The starting design is a 63-residue minibinder whose three helices lie against strands and loops of CoA pyrophosphatase from Alkalicoccobacillus.

Target sequence: MKDINRIQTILENHTPSNHHHAAVMLPLMYDEHNNLSLLFQVRSTTLRSQPGEICFPGGRMDKEDISPEYTAVRELCEELGVTAQDVSVLSALEPRMSPRRGAVYPFVCHLLHPEKLSPNQDEVSSIFTIPLDFLLENKHHEYQSALRLSFAEDFPVKQIANSAAYTNQSFTRTEYVFQYKEHTVWGLTAQILVDFIDILKKNSV

Starting binder: MSIRERLAEFLREYLKNEPKTTLGDFMVMAYEYIQEHGPDSTEEEVQEFMLLALEIYDAWKNR

Modelled complex:
């Protein structure tokens, strides 16, 4: 390889871009009983991906988005029918990885005018809130999922370094589930929710 | 990019963003990626991809 321009072209074609990433917003608001609560949405049943599932507002980064925070605000506004003036971003959380979405960047905000909420029915079937006190006082459920790796008889075990470490291995993962009334929060949304609640718990004790 | 190359890229990004992961969480994430992006992979291909995942984790943990 003798040409820097050729190397640059190769690297440009190989280097992943941030347009495969996503951002979500954890919106805080006071509910009708003046309880500080976290807003969730039920995805429209007409969507191609995860119809009817519970999630935070958010979506994939567009090419023109200047940051994941910008994406989170833009998607919240589009989905819930509010403007950026109605959204006060408080903080970022640590990113989480999703097989479908790549890196997912979560943010926490204050919805300043919850009375202005007007969910986009093409994207959002409904919204609901869970009081923070409920989330802090009620432990989520934890389950174990397991994956067992086994090889076919003709697999070249002897030819692969460290293959004995992989043979008949069982790998476990903790799955988090929150139940609130008829709503079940699980998957990536529950993982992000655990992260948020843990931060609050550490600072309230 | 091949499924193998995309998996490797995803898993390295995963370790960057979730450095507190366990081997179990990492390997299940690798499997879920393969199911999402390579649903027609043969059993032998899936096993090769899972071995790659473990190699990536071991290299990362020992650095």
């Amino acid at each position: 390889m003798k040409d820097i321009n050729r190397i640059q072209t190769i690297l440009e074609n190989h280097t992943p871009s941030n347009h495969h990433h996503a951002a979500v917003m954890l919106p805080l608001m006071y509910d009708e009983h003046n309880n500080l609560s976290l807003l969730f949405q039920v995805r429209s049943t007409t969507l191609r991906s995860q119809p009817g599932e519970i999630c935070f507002p958010g979506g994939r980064m567009d090419k023109e988005d200047i940051s994941p925070e910008y994406t989170a605000v833009r998607e919240l506004c589009e989905e819930l029918g509010v403007t950026a003036q109605d959204v006060s971003v408080l903080s970022a959380l640590e990113p989480r990885m999703s097989p479908r979405r790549g890196a997912v960047y979560p943010f926490v905000c204050h919805l300043l005018h919850p009375e202005k909420l007007s969910p986009n029915q093409d994207e959002v079937s409904s919204i609901f809130t869970i009081p923070l006190d409920f989330l802090l006082e009620n432990k989520h459920h934890e389950y174990q999922s397991a994956l067992r790796l086994s090889f076919a008889e003709d697999f070249p075990v002897k030819q692969i370094a460290n293959s004995a470490a992989y043979t008949n291995q069982s790998f476990t993962r903790t799955e988090y589930v929150f139940q609130y009334k008829e709503h079940t929060v699980w998957g990536l949304t529950a993982q992000i929710l655990v992260d948020f609640i843990d931060i609050l718990k550490k600072n309230s004790v | 990019m091949s499924i193998r190359e995309r998996l490797a890229e995803f898993l390295r990004e995963y370790l960057k963003n979730e450095p507190k992961t366990t081997l179990g969480d990492f390997m299940v994430m690798a499997y879920e990626y393969i199911q999402e992006h390579g649903p027609d992979s043969t059993e032998e291909e899936v096993q090769e991809f899972m071995l790659l995942a473990l190699e990536i984790y071991d290299a990362w943990k020992n650095r």

The binder's first helix gathers around the target's Met97. The second reaches target Pro99, Arg100, Phe171 and Arg173, while the third meets a hydrophobic patch that includes target Leu149 and Phe155. Every structure and binding outcome here is computed, with no experiment behind it. Each candidate is built from the incumbent, the best design so far, and judged against it.

## Positions 14 and 51, glutamine and alanine

The first candidate swaps tyrosine 14 to glutamine and leucine 51 to alanine. The tyrosine rests on target Met97, and the leucine on target Phe151, Phe155 and Tyr166. By the model, this pair is far less likely to bind, so the starting design stays. No reliable placement emerges. Lost hydrophobic surface is a plausible cause, though either swap could be responsible.

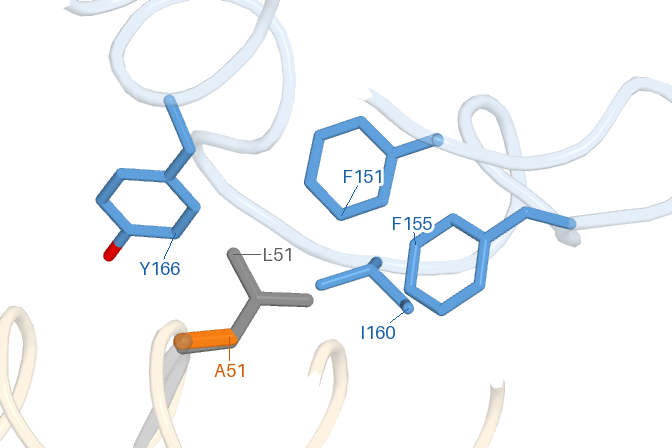
Leucine 51 to alanine, overlaid on the incumbent's pose, with the old side chain gray, the new one orange, and target Phe151, Phe155, Ile160 and Tyr166 blue. The close-ups each come from a single predicted structure, whose polar contacts are dashed; the discussion ignores those that don't recur across predictions.

## Position 28, isoleucine

In the second helix, valine 28 to isoleucine enlarges a side chain touching target Arg173. The model finds binding more likely, and this becomes the incumbent. Ile28 keeps that contact and adds target Thr172, suggesting that the extra carbon fills spare room against the strand.

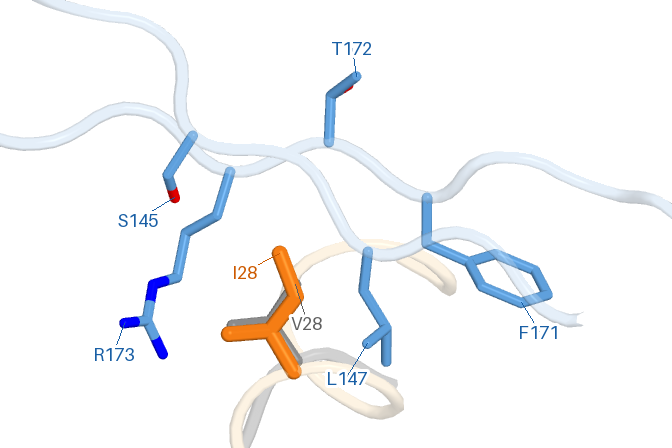
Valine 28 to isoleucine, with target Leu147, Phe171, Thr172 and Arg173.

## Positions 14 and 51, leucine and alanine

Next, tyrosine 14 to leucine accompanies leucine 51 to alanine. Binder Tyr14 still meets target Met97, while Leu51 now lies against target Phe151, Phe155 and Ile160. Binding is predicted to be far less likely, and neither swap is kept. The model cannot settle on a complex. Both side chains shrink, and this candidate alone cannot separate their effects.

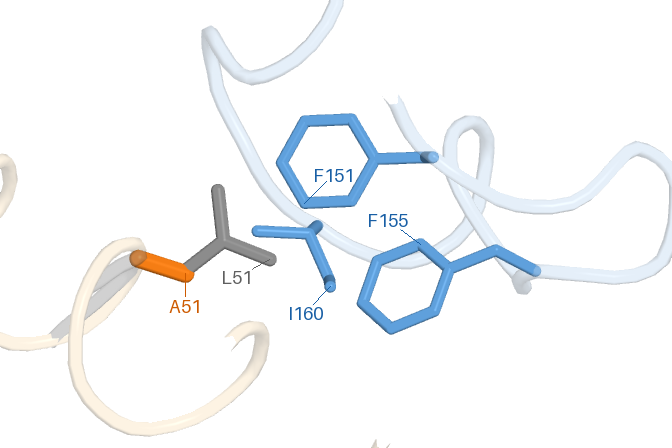
Leucine 51 to alanine, overlaid on the incumbent's pose beside target Phe151, Phe155 and Ile160.

## Position 36, glutamine

Glutamate 36 to glutamine neutralizes a second-helix residue that touches target Pro99 and forms a salt bridge with target Arg100. The incumbent stays, as the model rates this candidate far less likely to bind and gives it no dependable position. Glutamine is about the same size as glutamate, which points to the charge as what matters.

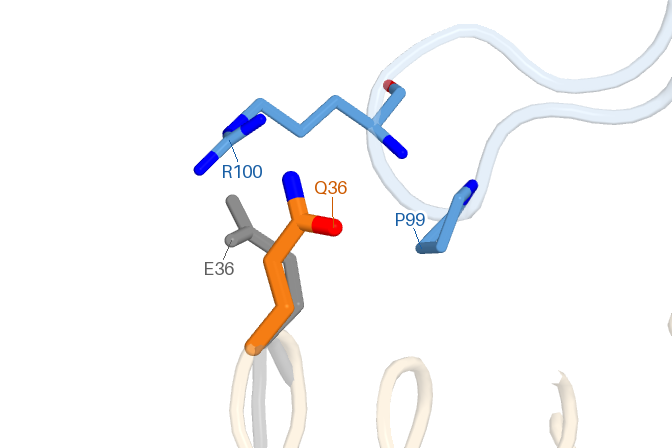
Glutamate 36 to glutamine, overlaid on the incumbent's pose near target Pro99 and Arg100.

## Position 14, leucine

Tyrosine 14 to leucine now comes alone, at the first helix's contact with target Met97. The modelled chance of binding is about the same, and the tyrosine stays. Leucine also reaches that methionine, so the ring seems dispensable. This implicates binder Ala51 in the large drop when the two swaps come together.

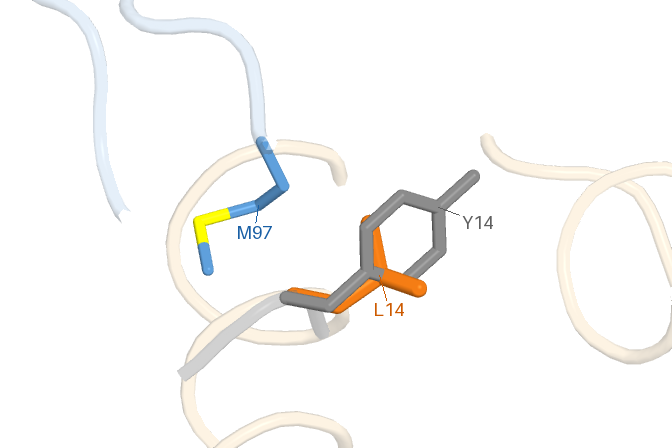
Tyrosine 14 to leucine, beside target Met97.

## Position 48, tyrosine

On the third helix, glutamate 48 to tyrosine replaces a residue leaning on target Phe155. The model sees binding as about equally likely, so the incumbent holds. Aromatic rings can stack, but this tyrosine only grazes the phenylalanine, which may be why it adds nothing.

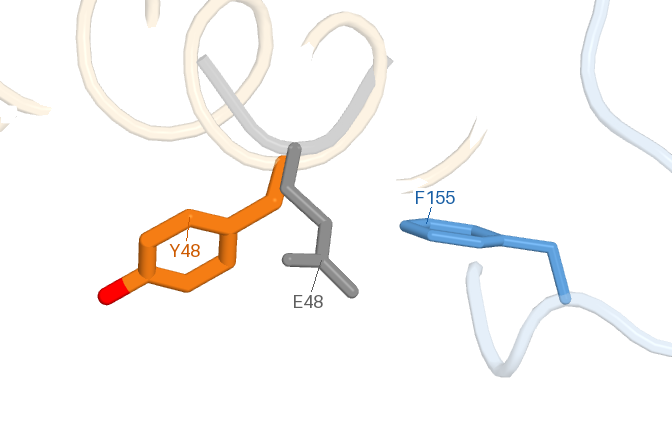
Glutamate 48 to tyrosine, beside target Phe155.

## Positions 18 and 50, threonine and histidine

This candidate combines glutamate 18 to threonine with methionine 50 to histidine. The glutamate, in a loop, makes a salt bridge to target Arg96 and a hydrogen bond to the backbone of target Met97. The third-helix methionine touches target Leu149. The result is less likely to bind, by the model, and is set aside. Thr18 loses both polar links, whereas His50 still meets the leucine. That casts suspicion on the threonine, although neither swap is tested alone.

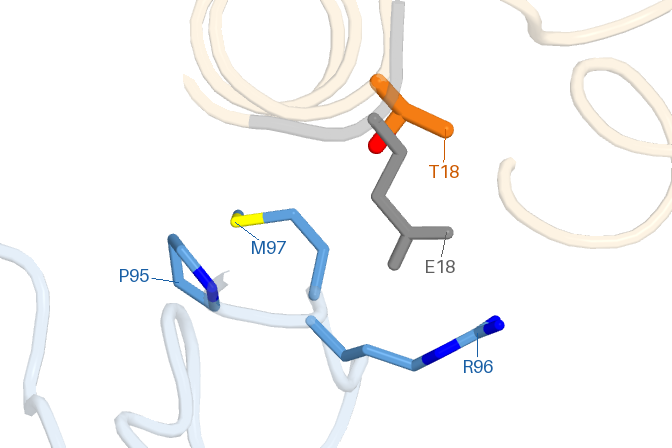
Glutamate 18 to threonine, with target Pro95, Arg96 and Met97.

## Position 37, leucine

Histidine 37 to leucine changes a second-helix residue that hydrogen bonds to the backbone of target Pro99. The predicted likelihood of binding falls, and histidine remains. Leu37 finds no lasting contact with the target. Its side chain cannot hydrogen bond, which probably accounts for the decline.

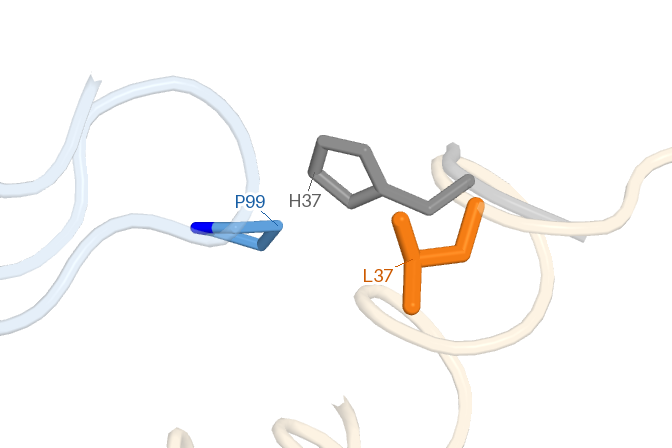
Histidine 37 to leucine, near target Pro99.

## Positions 13 and 17, leucine and tyrosine

The first helix takes two swaps, glutamate 13 to leucine and asparagine 17 to tyrosine. Both old residues touch target Met97, and the asparagine also meets target Pro95. Together the swaps make binding more likely in the model, and both carry forward. Those contacts persist, while Tyr17 adds target Ala103 and Tyr105, hydrogen bonding to the latter. Fuller coverage of this largely nonpolar surface may explain the gain, but the credit cannot be divided.

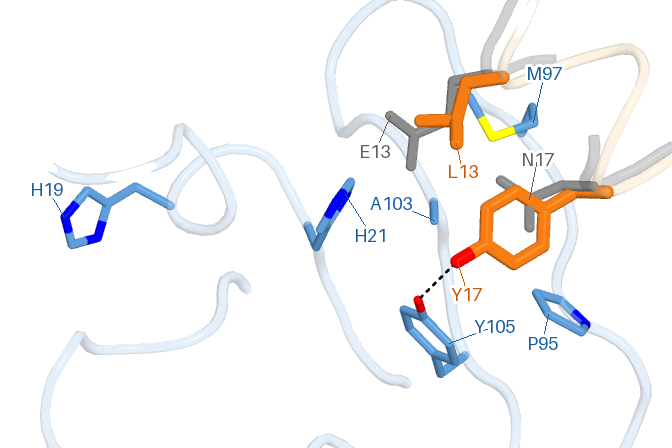
Glutamate 13 to leucine and asparagine 17 to tyrosine, with target Pro95, Met97, Ala103 and Tyr105.

## Position 27, tyrosine

Methionine 27 to tyrosine puts a ring where the second helix meets target Phe171. The model judges this candidate less likely to bind, so it is dropped. Tyr27 keeps that contact and adds target Leu147 and Leu149, but binder Met50 loses its hold on Leu149. The ring may win its contacts by crowding a neighbor.

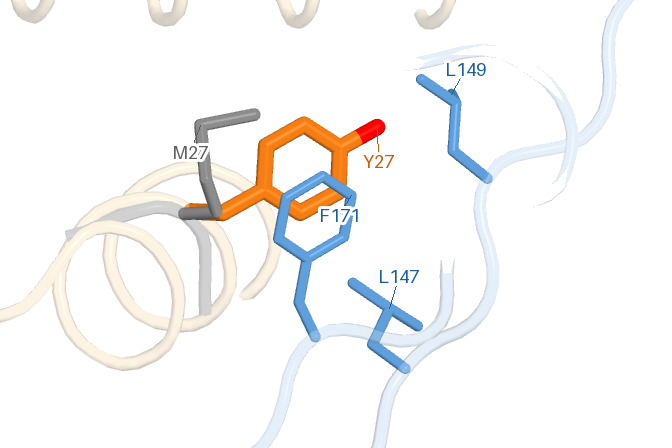
Methionine 27 to tyrosine, with target Leu147, Leu149 and Phe171.

## Position 51, lysine

Leucine 51 to lysine brings a charge to the third helix's contact with target Phe151, Phe155 and Ile160. Binding becomes more likely, by the model, giving a new incumbent. Of those partners, Lys51 retains only Phe155. Elsewhere, binder Leu54 reaches target Ile160, binder Arg6 and Phe10 gain backbone hydrogen bonds with target His19, and binder Tyr17 eases off target Tyr105. Lysine's long carbon stem may supply packing that alanine cannot, though the local contacts do not explain its advantage over leucine.

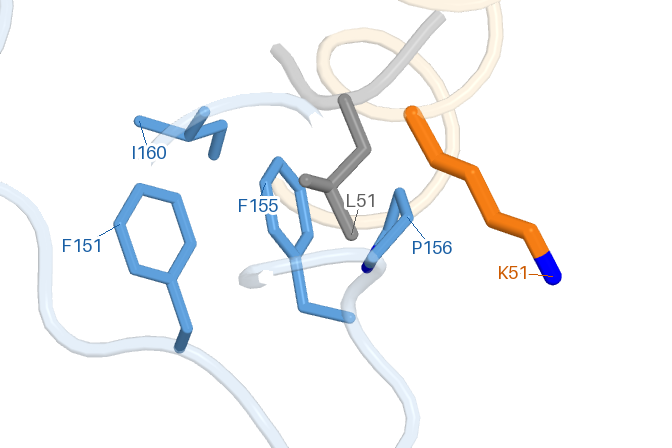
Leucine 51 to lysine, with target Phe151, Phe155, Pro156 and Ile160.

## Position 54, aspartate

One turn along, leucine 54 to aspartate alters a residue nestled against target Phe155, Pro156 and Ile160. The leucine stays, because the model makes the candidate less likely to bind. Asp54 holds no consistent contact, and binder Lys51 parts from target Phe155. A short, charged side chain seems poorly suited to this oily patch.

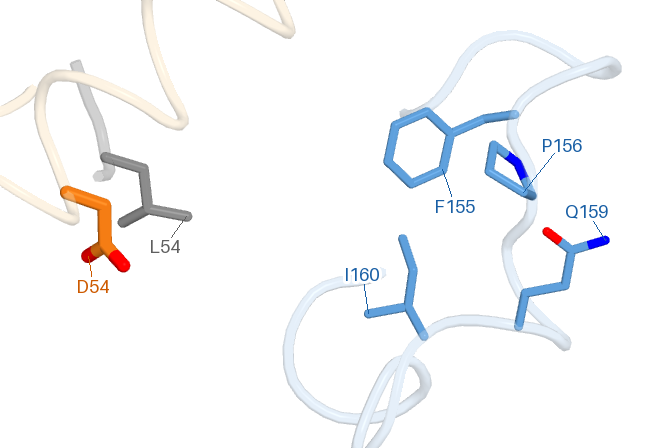
Leucine 54 to aspartate, with target Phe155, Pro156 and Ile160.

## Position 28, leucine

Isoleucine 28 to leucine moves a branch in a side chain now surrounded by target Leu147, Phe171, Thr172 and Arg173. This leaves the binder far less likely to bind, according to the model, and isoleucine is retained. There is no trustworthy complex to inspect. Valine and isoleucine both branch next to the backbone while leucine branches farther out, so shape is probably decisive.

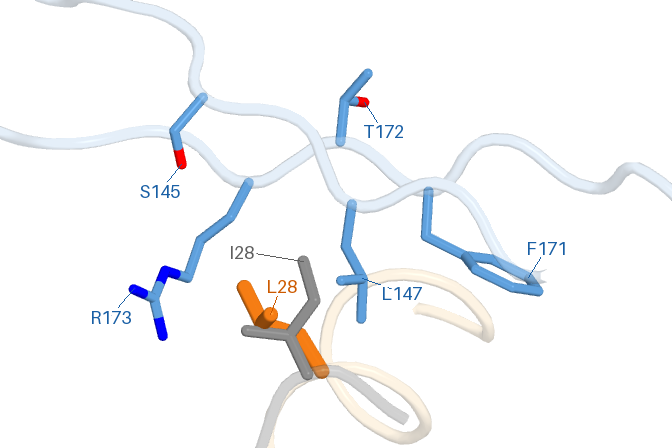
Isoleucine 28 to leucine, overlaid on the incumbent's pose among target Leu147, Phe171, Thr172 and Arg173.

## Position 17, isoleucine

Tyrosine 17 to isoleucine replaces a ring that touches target Pro95, Met97 and Ala103 and hydrogen bonds to target Tyr105. The model rates the candidate more likely to bind, and it takes over as incumbent. Ile17 gives up the hydrogen bond but keeps the other partners and adds target Arg96. Binder Met29 also reaches target Met97. A compact hydrophobic fit appears to count for more here than the polar link.

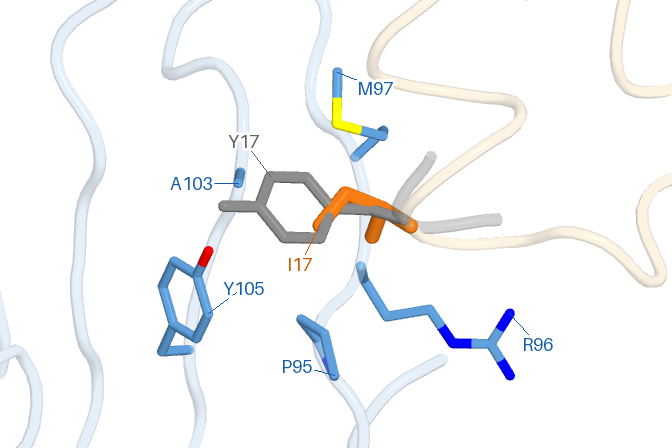
Tyrosine 17 to isoleucine, with target Pro95, Arg96, Met97, Ala103 and Tyr105.

## Position 24, lysine

Glycine 24 to lysine adds a side chain where the second helix just brushes target Phe171 and Thr172. Binding comes out less likely in the model, and glycine stays. Lys24 lies against the phenylalanine, but binder Leu23 loses that same partner, and some first-helix contacts with target His19 disappear. Glycine may let the helix sit closer.

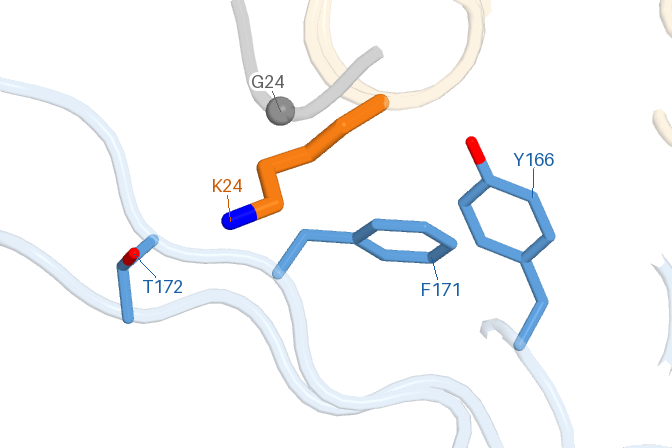
Glycine 24 to lysine, with target Tyr166, Phe171 and Thr172.

## Positions 9 and 13, arginine and phenylalanine

Glutamate 9 to arginine and leucine 13 to phenylalanine change first-helix residues touching target His19 and Met97, respectively. By the model, the pair is about as likely to bind as the incumbent, which stands. Phe13 spreads across target His19, His21, Met97 and Ala103, while Arg9 has no stable partner and binder Arg6, Phe10 and Tyr33 lose contacts with target His19. The gains and losses may cancel.

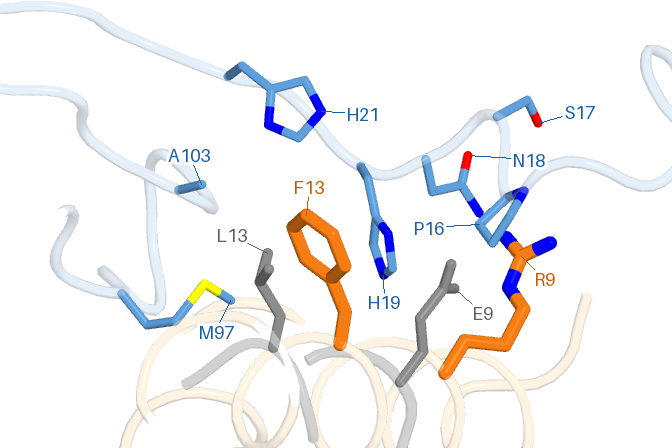
Glutamate 9 to arginine and leucine 13 to phenylalanine, with target His19, His21, Met97 and Ala103.

## What this target wants

The best design of the series carries Leu13, Ile17, Ile28 and Lys51. The model places it confidently and finds it far more likely to bind than the start.

Final binder: MSIRERLAEFLRLYLKIEPKTTLGDFMIMAYEYIQEHGPDSTEEEVQEFMKLALEIYDAWKNR

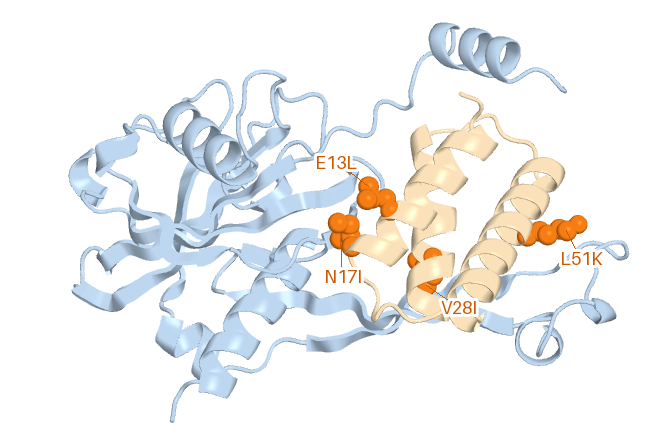
The final complex, with the target pale blue, the binder pale orange and the side chains that differ from the start as orange spheres.

The predictions favor hydrophobic cover around target Met97, with isoleucine the best residue tried at binder position 17 and either tyrosine or leucine serving at 14. Against the target strand bearing Phe171 and Arg173, they prefer isoleucine at 28, supported by flexible Met27 and tiny Gly24. Near target Phe155 and Tyr166, they favor a long side chain at 51, lysine above leucine, and a nonpolar one at 54.

Polar anchors complete the predicted interface: binder Glu36 pairs with target Arg100, binder His37 bonds to the backbone of target Pro99, and binder Glu18, whose importance is less certain, pairs with target Arg96. The model argues against removing those anchors, putting leucine at 28, shrinking 51 to alanine or placing aspartate at 54. It also disfavors lysine at 24 and tyrosine at 27, where added bulk makes new contacts at a neighbor's expense.